# Mutating a minibinder against deoxyribose-phosphate aldolase

The target is deoxyribose-phosphate aldolase from *Microcystis aeruginosa*.

Target sequence: MAITDSDLDLAQYIDHSLLIPTATSEQLEAYCQQAEQYRFPTVCVYPAAVKQAVQLLHGKKTLVSTVIGFPAGATTSAVKRYEALEAVDNGAKELDVVINLGWLKDGKSEQLFQEIASICQETGQTVKAILETSQLTDTEKRLAAEICMDAGVSYLKTSTGWFGGATVSDVKFLKEISKGRVGIKASGGIRTLEQAIALIRAGATRLGTSRGVDLVRQQKAAFEE

Starting binder: MKEFIEEAEEILLAYFGDQLSDEQKEMLYEFLEEVEVDDEEADLIDFEQNLGAYHQELLEYYEENKDEFRRRR

Predicted starting complex, target first:
Amino acid sequence: MAITDSDLDLAQYIDHSLLIPTATSEQLEAYCQQAEQYRFPTVCVYPAAVKQAVQLLHGKKTLVSTVIGFPAGATTSAVKRYEALEAVDNGAKELDVVINLGWLKDGKSEQLFQEIASICQETGQTVKAILETSQLTDTEKRLAAEICMDAGVSYLKTSTGWFGGATVSDVKFLKEISKGRVGIKASGGIRTLEQAIALIRAGATRLGTSRGVDLVRQQKAAFEE
Amino acid sequence: MKEFIEEAEEILLAYFGDQLSDEQKEMLYEFLEEVEVDDEEADLIDFEQNLGAYHQELLEYYEENKDEFRRRR
């Protein structure tokens, strides 16, 4: 249960993310090479980059994850569904779907449930629901988490990066709510080994970061001292 | 090094400068030194794709460090 720094295979937690809107093919190639070299479970990219990422990783173990309705979560359910199905057709194996925060705050639980459930059922792939926890009360976090778990998601994910990032408190709270039924993905400005370890100890089973290589290097450097 | 801090400062002020007090702006440079790791491109990619998270982190950094900062002045 307890994880020590030296026992942790940090690389296996990392969704290596390239989510700047100006990302070039060269940057994508570099991120795919890094993820394969360091054995990260995924690269996470915008939907338009999925085909190229899948091609670059052909025959490799690293999977392609993409984001859906990202970052606002406010596109229509039909558009999110189409975006998700298209990404899967292009080879994505994991989908990070931003929930509709306005619907959550309006109490439109059935609409939220149906949107997420249709994506889970129709794609058959791993879905991570991005809750944007920094914008939610504890009551709203619980409601969103329960709706998304009932809808069939594999992970609850904290943040898009558009608002506040993951906190240890939020990861602990999501772990308490889920009781281990789903994974927890922490994201948003994770740049140091200390941050990564604290979030994992709090219950995160995936980390979303563009700094995967830097994090592994920090672990190696700390171990050598 | 200098390029990351200069670029990150410009970006953060462009998006959130009107939401920051003069004192928060004075602490921005030292905050960005805490954000900087090793690789200017990786630092900028992380900063740009998580700009909202870094804005919130600056506000928290200010609240945690403002009394010490004021004593230094």
């Amino acid at each position: 249960m307890a994880i020590t720094d030296s026992d942790l295979d940090l690389a296996q937690y990392i969704d290596h993310s390239l989510l700047i809107p100006t990302a070039t093919s060269e940057q994508l190639e570099a991120y795919c090479q890094q993820a394969e070299q360091y054995r990260f479970p995924t690269v996470c990219v915008y939907p338009a980059a999925v085909k190229q990422a899948v091609q670059l990783l052909h025959g490799k173990k690293t999977l392609v994850s993409t984001v859906i309705g990202f970052p606002a979560g406010a596109t229509t359910s039909a558009v999110k569904r189409y975006e998700a199905l298209e990404a899967v057709d292009n080879g994505a194996k994991e989908l990070d779907v931003v929930i509709n925060l306005g619907w959550l705050k309006d109490g439109k639980s059935e609409q939220l449930f149906q949107e997420i459930a249709s994506i889970c059922q129709e794609t058959g792939q791993t879905v991570k629901a991005i809750l944007e926890t920094s914008q939610l009360t504890d009551t709203e976090k619980r409601l969103a988490a329960e709706i998304c778990m009932d809808a069939g998601v594999s992970y609850l994910k904290t943040s898009t990066g558009w608002f506040g990032g993951a906190t240890v408190s939020d990861v602990k709270f999501l772990k308490e709510i889920s009781k281990g039924r789903v994974g927890i993905k922490a994201s948003g400005g994770i740049r140091t080994l200390e941050q990564a370890i604290a979030l994992i100890r709090a219950g995160a089973t995936r980390l979303g970061t563009s700094r995967g290589v830097d994090l592994v290097r920090q672990q190696k450097a700390a171990f050598e001292e | 090094m200098k390029e990351f801090i200069e670029e990150a400062e410009e970006i953060l002020l462009a998006y959130f400068g009107d939401q920051l007090s003069d004192e928060q702006k004075e602490m921005l440079y030292e905050f960005l030194e805490e954000v900087e790791v090793d690789d200017e491109e990786a630092d900028l990619i992380d900063f740009e794709q998580n700009l909202g998270a870094y804005h919130q982190e600056l506000l928290e950094y200010y609240e945690e460090n403002k009394d010490e900062f004021r004593r230094r002045r």

Every structure and binding outcome here is computed, and none is measured.

## The loop beside target R191

The first candidate is V35I+H55R. Binder loop residue V35 rests against target R191, while H55, in helix 4, has no lasting contact. The variant is predicted to bind about as well as the starting design, which remains the baseline. I35 still meets R191 and R55 finds no partner, while binder Y54 loses its hydrogen bond to the backbone of target G189. Isoleucine probably does much the same job as valine.

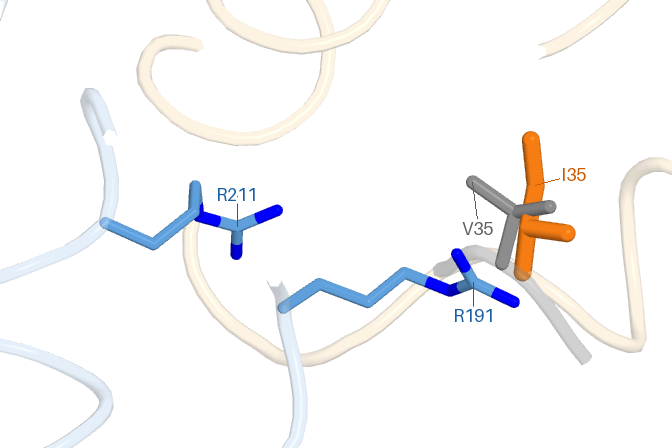
V35I beside target R191 and R211, with the old side chain gray, the new one orange and target residues blue. In every panel, a dashed line is a polar contact in that particular model; the discussion ignores those that don't recur across predictions.

V35I+F47V+L58F combines the same mutation beside target R191 with changes in helices 3 and 4, where neither F47 nor L58 steadily touches the target. Modelled in the complex, this variant is seemingly a stronger binder and becomes the baseline. The contact changes appear elsewhere. Binder D38 now meets target D214 and forms a salt bridge with target R217, and binder D46 trades its salt bridge with target R211 for a hydrogen bond to S210. Binder N50 and A53 lose contacts with target G161 and F163, respectively. Repacking within the binder may reposition its acidic residues, but no single mutation can take the credit.

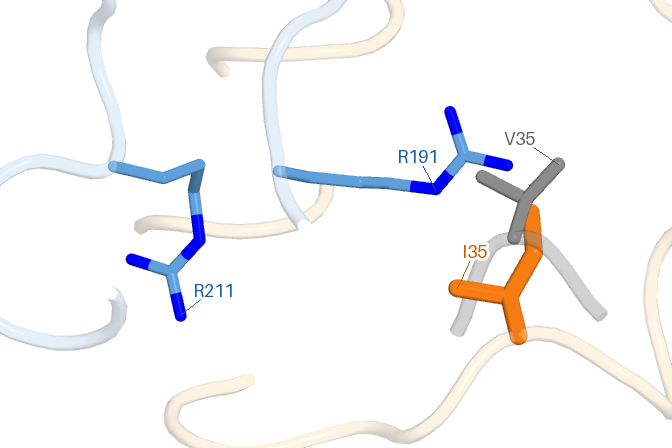
V35I in this candidate, with target R191 and R211.

## The face against the target's loops

Next is E48F+A53E+Q56E. Binder E48, in helix 3, grazes target I20 and T22. In helix 4, A53 shares a backbone hydrogen bond with target G161 and lies against G188, while Q56 bonds to the backbone of target G165. The computed outcome is a large loss of binding. The binder has no reliable placement, so new contacts cannot be read. One possibility is that glutamate is too large and charged for the close fit of A53.

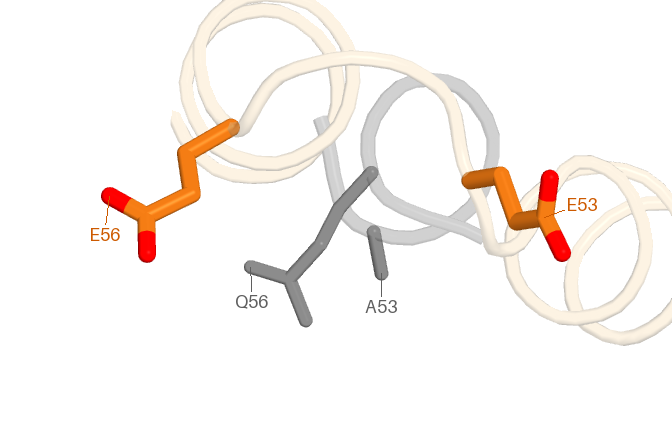
A53E and Q56E, with the old binder superimposed on the new pose.

Y15F+E48Q+N50S changes E48 again, along with binder Y15 in helix 1, which hydrogen-bonds to the backbone of target W162. The third position, loop residue N50, sits against target G188 and G189 and bonds to the latter's backbone. The variant is predicted to be a severely compromised binder, with no dependable pose. Serine may be too short to replace asparagine, though the mutations are not separated.

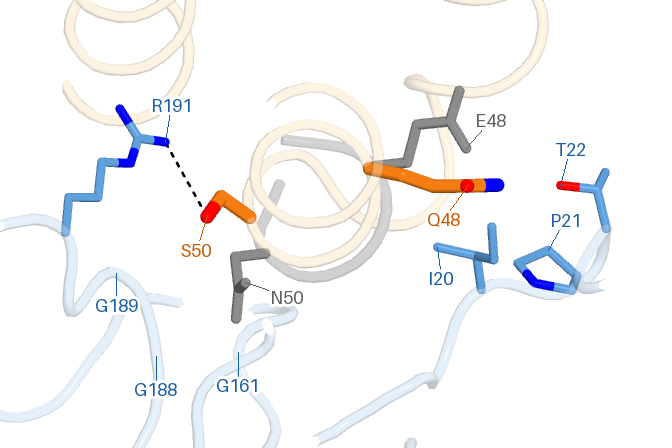
N50S and E48Q, with target residues including I20, T22, G161, G188 and G189.

Y15H+L44M+E48Q revisits the bond to target W162 and the light touch on I20 and T22, and adds binder L44 in helix 3, which has no stable contact. The modelled variant is seemingly a weaker binder. H15 loses the bond, M44 gains nothing and Q48 settles against target I20. These contacts do not clearly explain the decline.

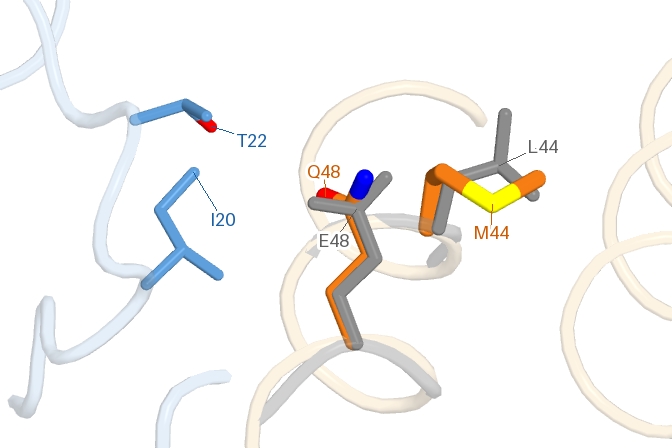
E48Q and L44M, with target I20 and T22.

I5T+Y15Q stays within binder helix 1, where I5 has no regular target partner and Y15 bonds to target W162. The predicted outcome is a slight gain in binding, and both mutations enter the baseline. Neither new residue holds a contact, but binder N50 regains its packing against target G161. The tyrosine's hydrogen bond therefore seems dispensable, and its loss is a poor explanation for the previous result.

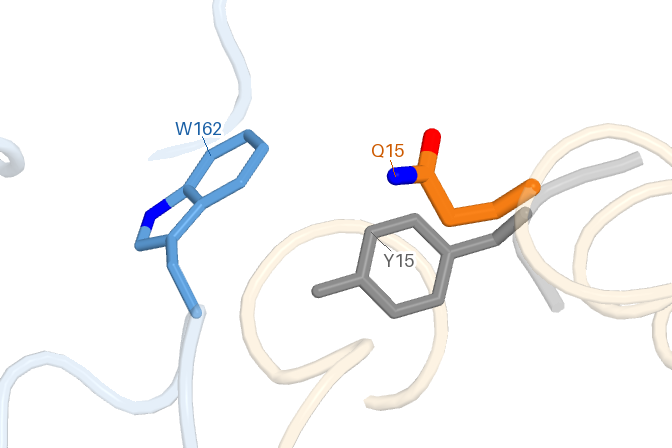
Y15Q, with target W162.

## Around binder helix 3

D38H+N50Q alters two binder loop residues. D38 forms salt bridges with target R211 and R217, close to the like charge of D214. N50 nestles among target G161, G188 and G189. The variant is expected to bind much more weakly. H38 disengages, and Q50 bonds to the G188 backbone instead of G189. Binder D39 picks up target R191 and R211, but binder E41, D43 and L51 lose their bonds to target Q27, R211 and G161, respectively. Removing a charge while lengthening the amide probably shifts the whole interface.

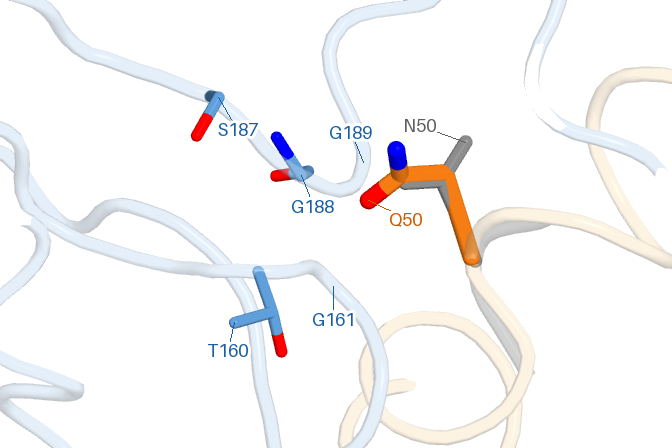
N50Q among target T160, G161, S187, G188 and G189.

In E9N+E48L+F69Y, only E48 starts with a contact, brushing target I20 and T22. E9 and F69 lie in binder helices 1 and 4. In the modelled complex, the variant seems about the same as the baseline and is not kept. L48 only skims I20, and binder L51 loses its backbone bond to target G161. Position 48 may be too peripheral for leucine to bury much surface.

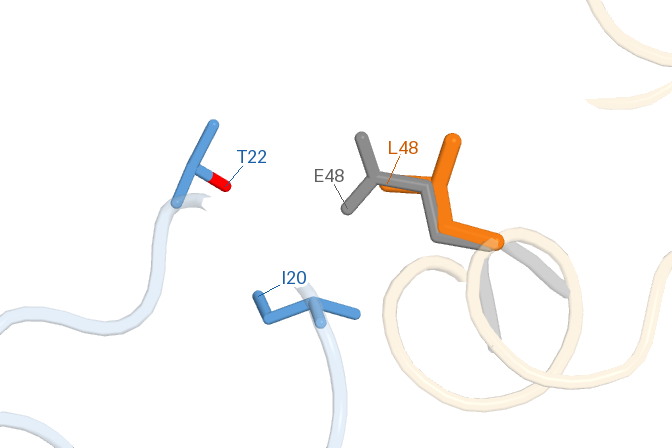
E48L beside target I20 and T22.

I35D+N50Y+A53S replaces the binder isoleucine on target R191 and two residues that fit against target G161 and G188. The computed outcome is a large loss of binding, without a trustworthy pose. Glycines let a partner approach the backbone closely, so a tyrosine ring may not fit at position 50, although either other mutation could contribute.

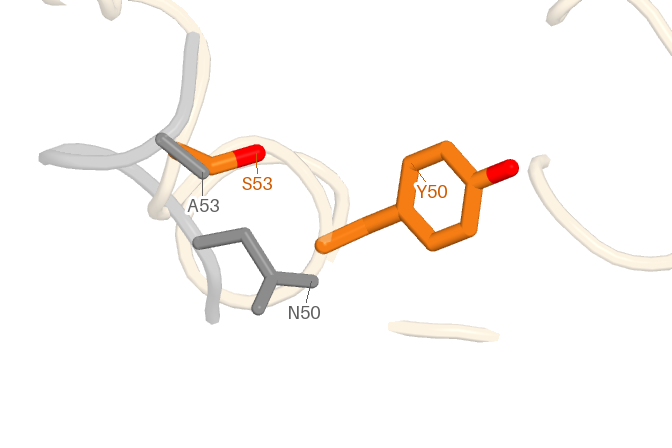
N50Y and A53S, with the old binder overlaid on the new pose.

D38W+D46T+N50Y combines that tyrosine with changes to two binder aspartates. D38 pairs with target R211 and R217, while D46 bonds to target S210 and leans on R211. The variant is predicted to be a far poorer binder and cannot be placed with confidence. Lost charge pairing and crowding at the target's glycines are both plausible causes.

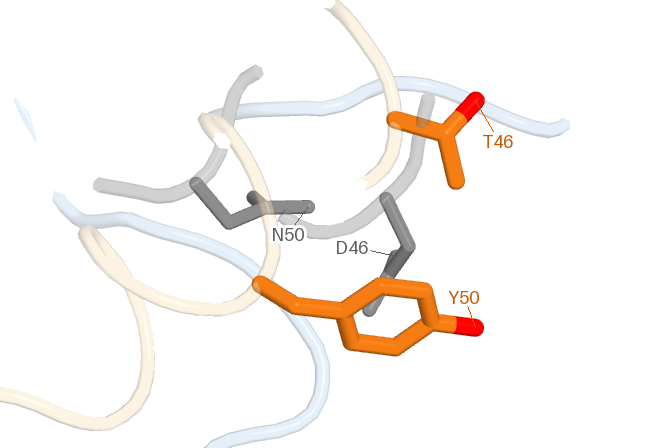
N50Y and D46T, with the old binder aligned to the new pose.

## The rim and beyond

E9N+S21T+L44M changes binder helix 1, a loop and helix 3, all at positions without persistent target contact. The modelled variant is seemingly a slightly stronger binder and becomes the baseline. The new side chains also lack target partners. Binder Q49 gains a hydrogen bond to the backbone of target I20, while binder L51 loses its bond to target G161. Any benefit is probably indirect.

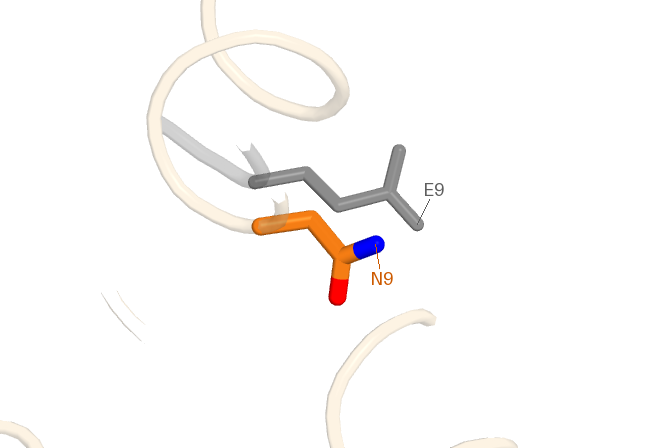
E9N, with no target residue near enough to show.

M1S+E48L+H55R alters the binder's first residue and H55, neither engaged with the target, plus E48 at the edge of target I20 and T22. The predicted outcome is a slight gain in binding, and all three mutations are carried forward. L48 merely grazes I20, and S1 and R55 make no steady contact, so the contacts leave the gain unexplained.

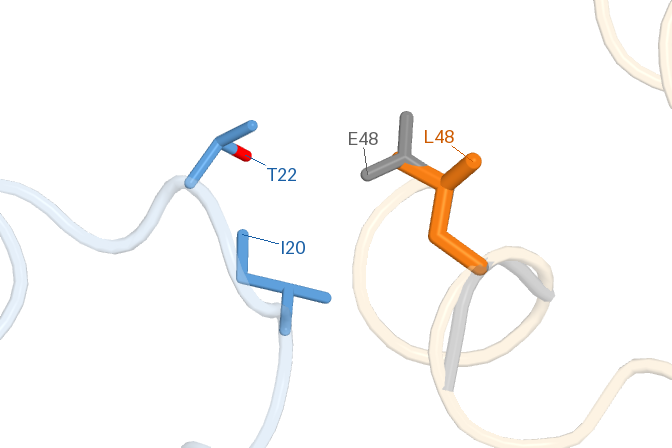
E48L in this candidate, with target I20 and T22.

## Contacts along the target's backbone

In Q49E+A53E, binder Q49 of helix 3 starts out against target L19, hydrogen-bonded to the backbones of S17 and L19. A53 sits at target G161 and G188. The variant is predicted to bind far more weakly, and its placement is uncertain. Glutamate lacks glutamine's side-chain hydrogen-bond donor, and burying charge beside backbone is costly, so either mutation could be responsible.

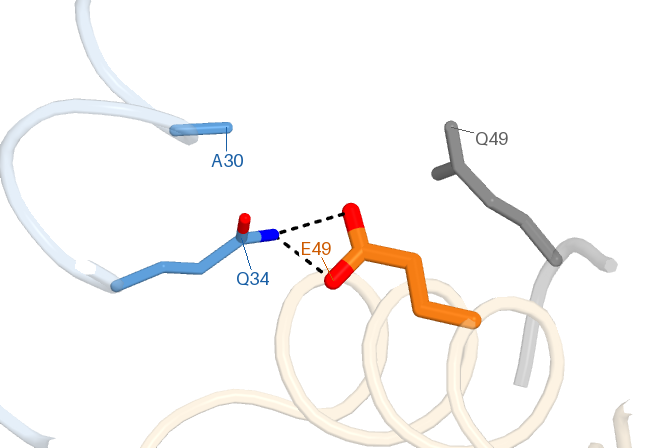
Q49E with target A30 and Q34, the old binder superimposed on the new pose.

I35W+G52H+E57L changes two partners of target R191: binder I35 rests on it, and E57 in helix 4 forms a salt bridge with it. Binder G52 makes backbone hydrogen bonds with target G161 and W162. The modelled variant is seemingly a much weaker binder. W35 still touches R191, but H52 replaces the backbone bonds with packing against target W162 and F163, and L57 trades the salt bridge for contact with target G189. Binder D43 and D46 now pair with R191, while binder D38 loses target R211. The new packing apparently cannot make up for the disrupted polar network.

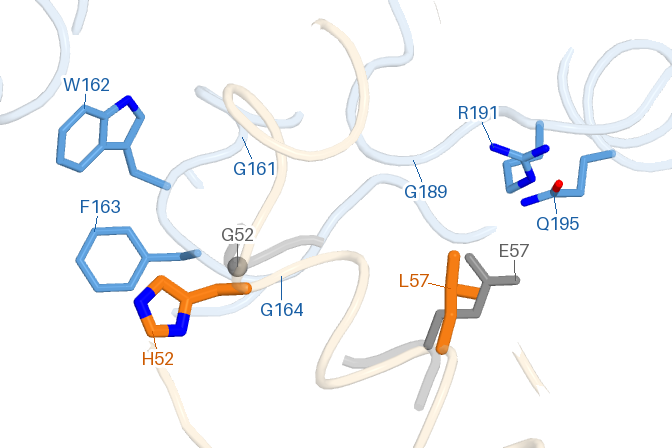
G52H and E57L, with target residues including G161, W162, F163, G189 and R191.

## The whole interface

The best design carries M1S+I5T+E9N+Y15Q+S21T+V35I+L44M+F47V+E48L+H55R+L58F. It is predicted to bind far better than the start, with a confidently modelled interface.

Final binder: SKEFTEEANEILLAQFGDQLTDEQKEMLYEFLEEIEVDDEEADMIDVLQNLGAYRQEFLEYYEENKDEFRRRR

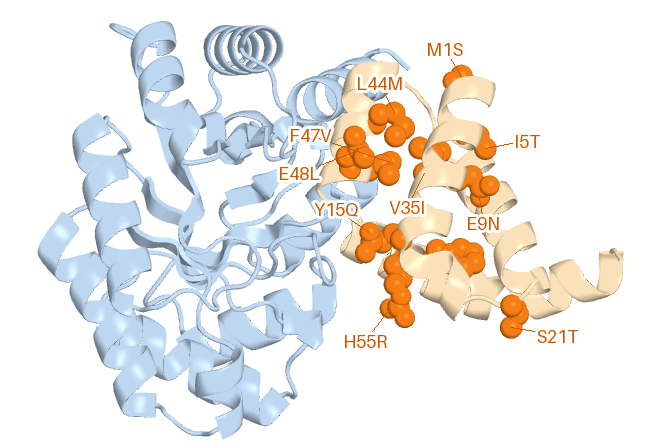
The final complex, with the target pale blue, the binder pale orange and side chains that differ from the start as orange spheres.

The predictions favor a binder that fits closely against the target's backbone. Binder N50 supplies a short amide beside target G161, G188 and G189, and the small G52 and A53 bond to G161 through their own backbones. The neutral amides of binder Q49 and Q56 reach the target backbone at S17 and L19, and at G165, respectively.

Around this center, the favored design places acids opposite the target's arginines: D38 at R211 and R217, D43 at R211, and E57 at R191. Binder E41 and D46 hydrogen-bond to target Q27 and S210. Hydrophobic binder I45 covers target L18, I20 and Y31, while binder I35 and Y54 lie against R191.

The predictions disfavor replacing N50, adding bulk or charge at binder positions 49, 52 and 53, and removing the acids at 38 and 57. Each warning rests on combined mutations. The predicted gains come from keeping the central side chains and varying the residues around and behind them.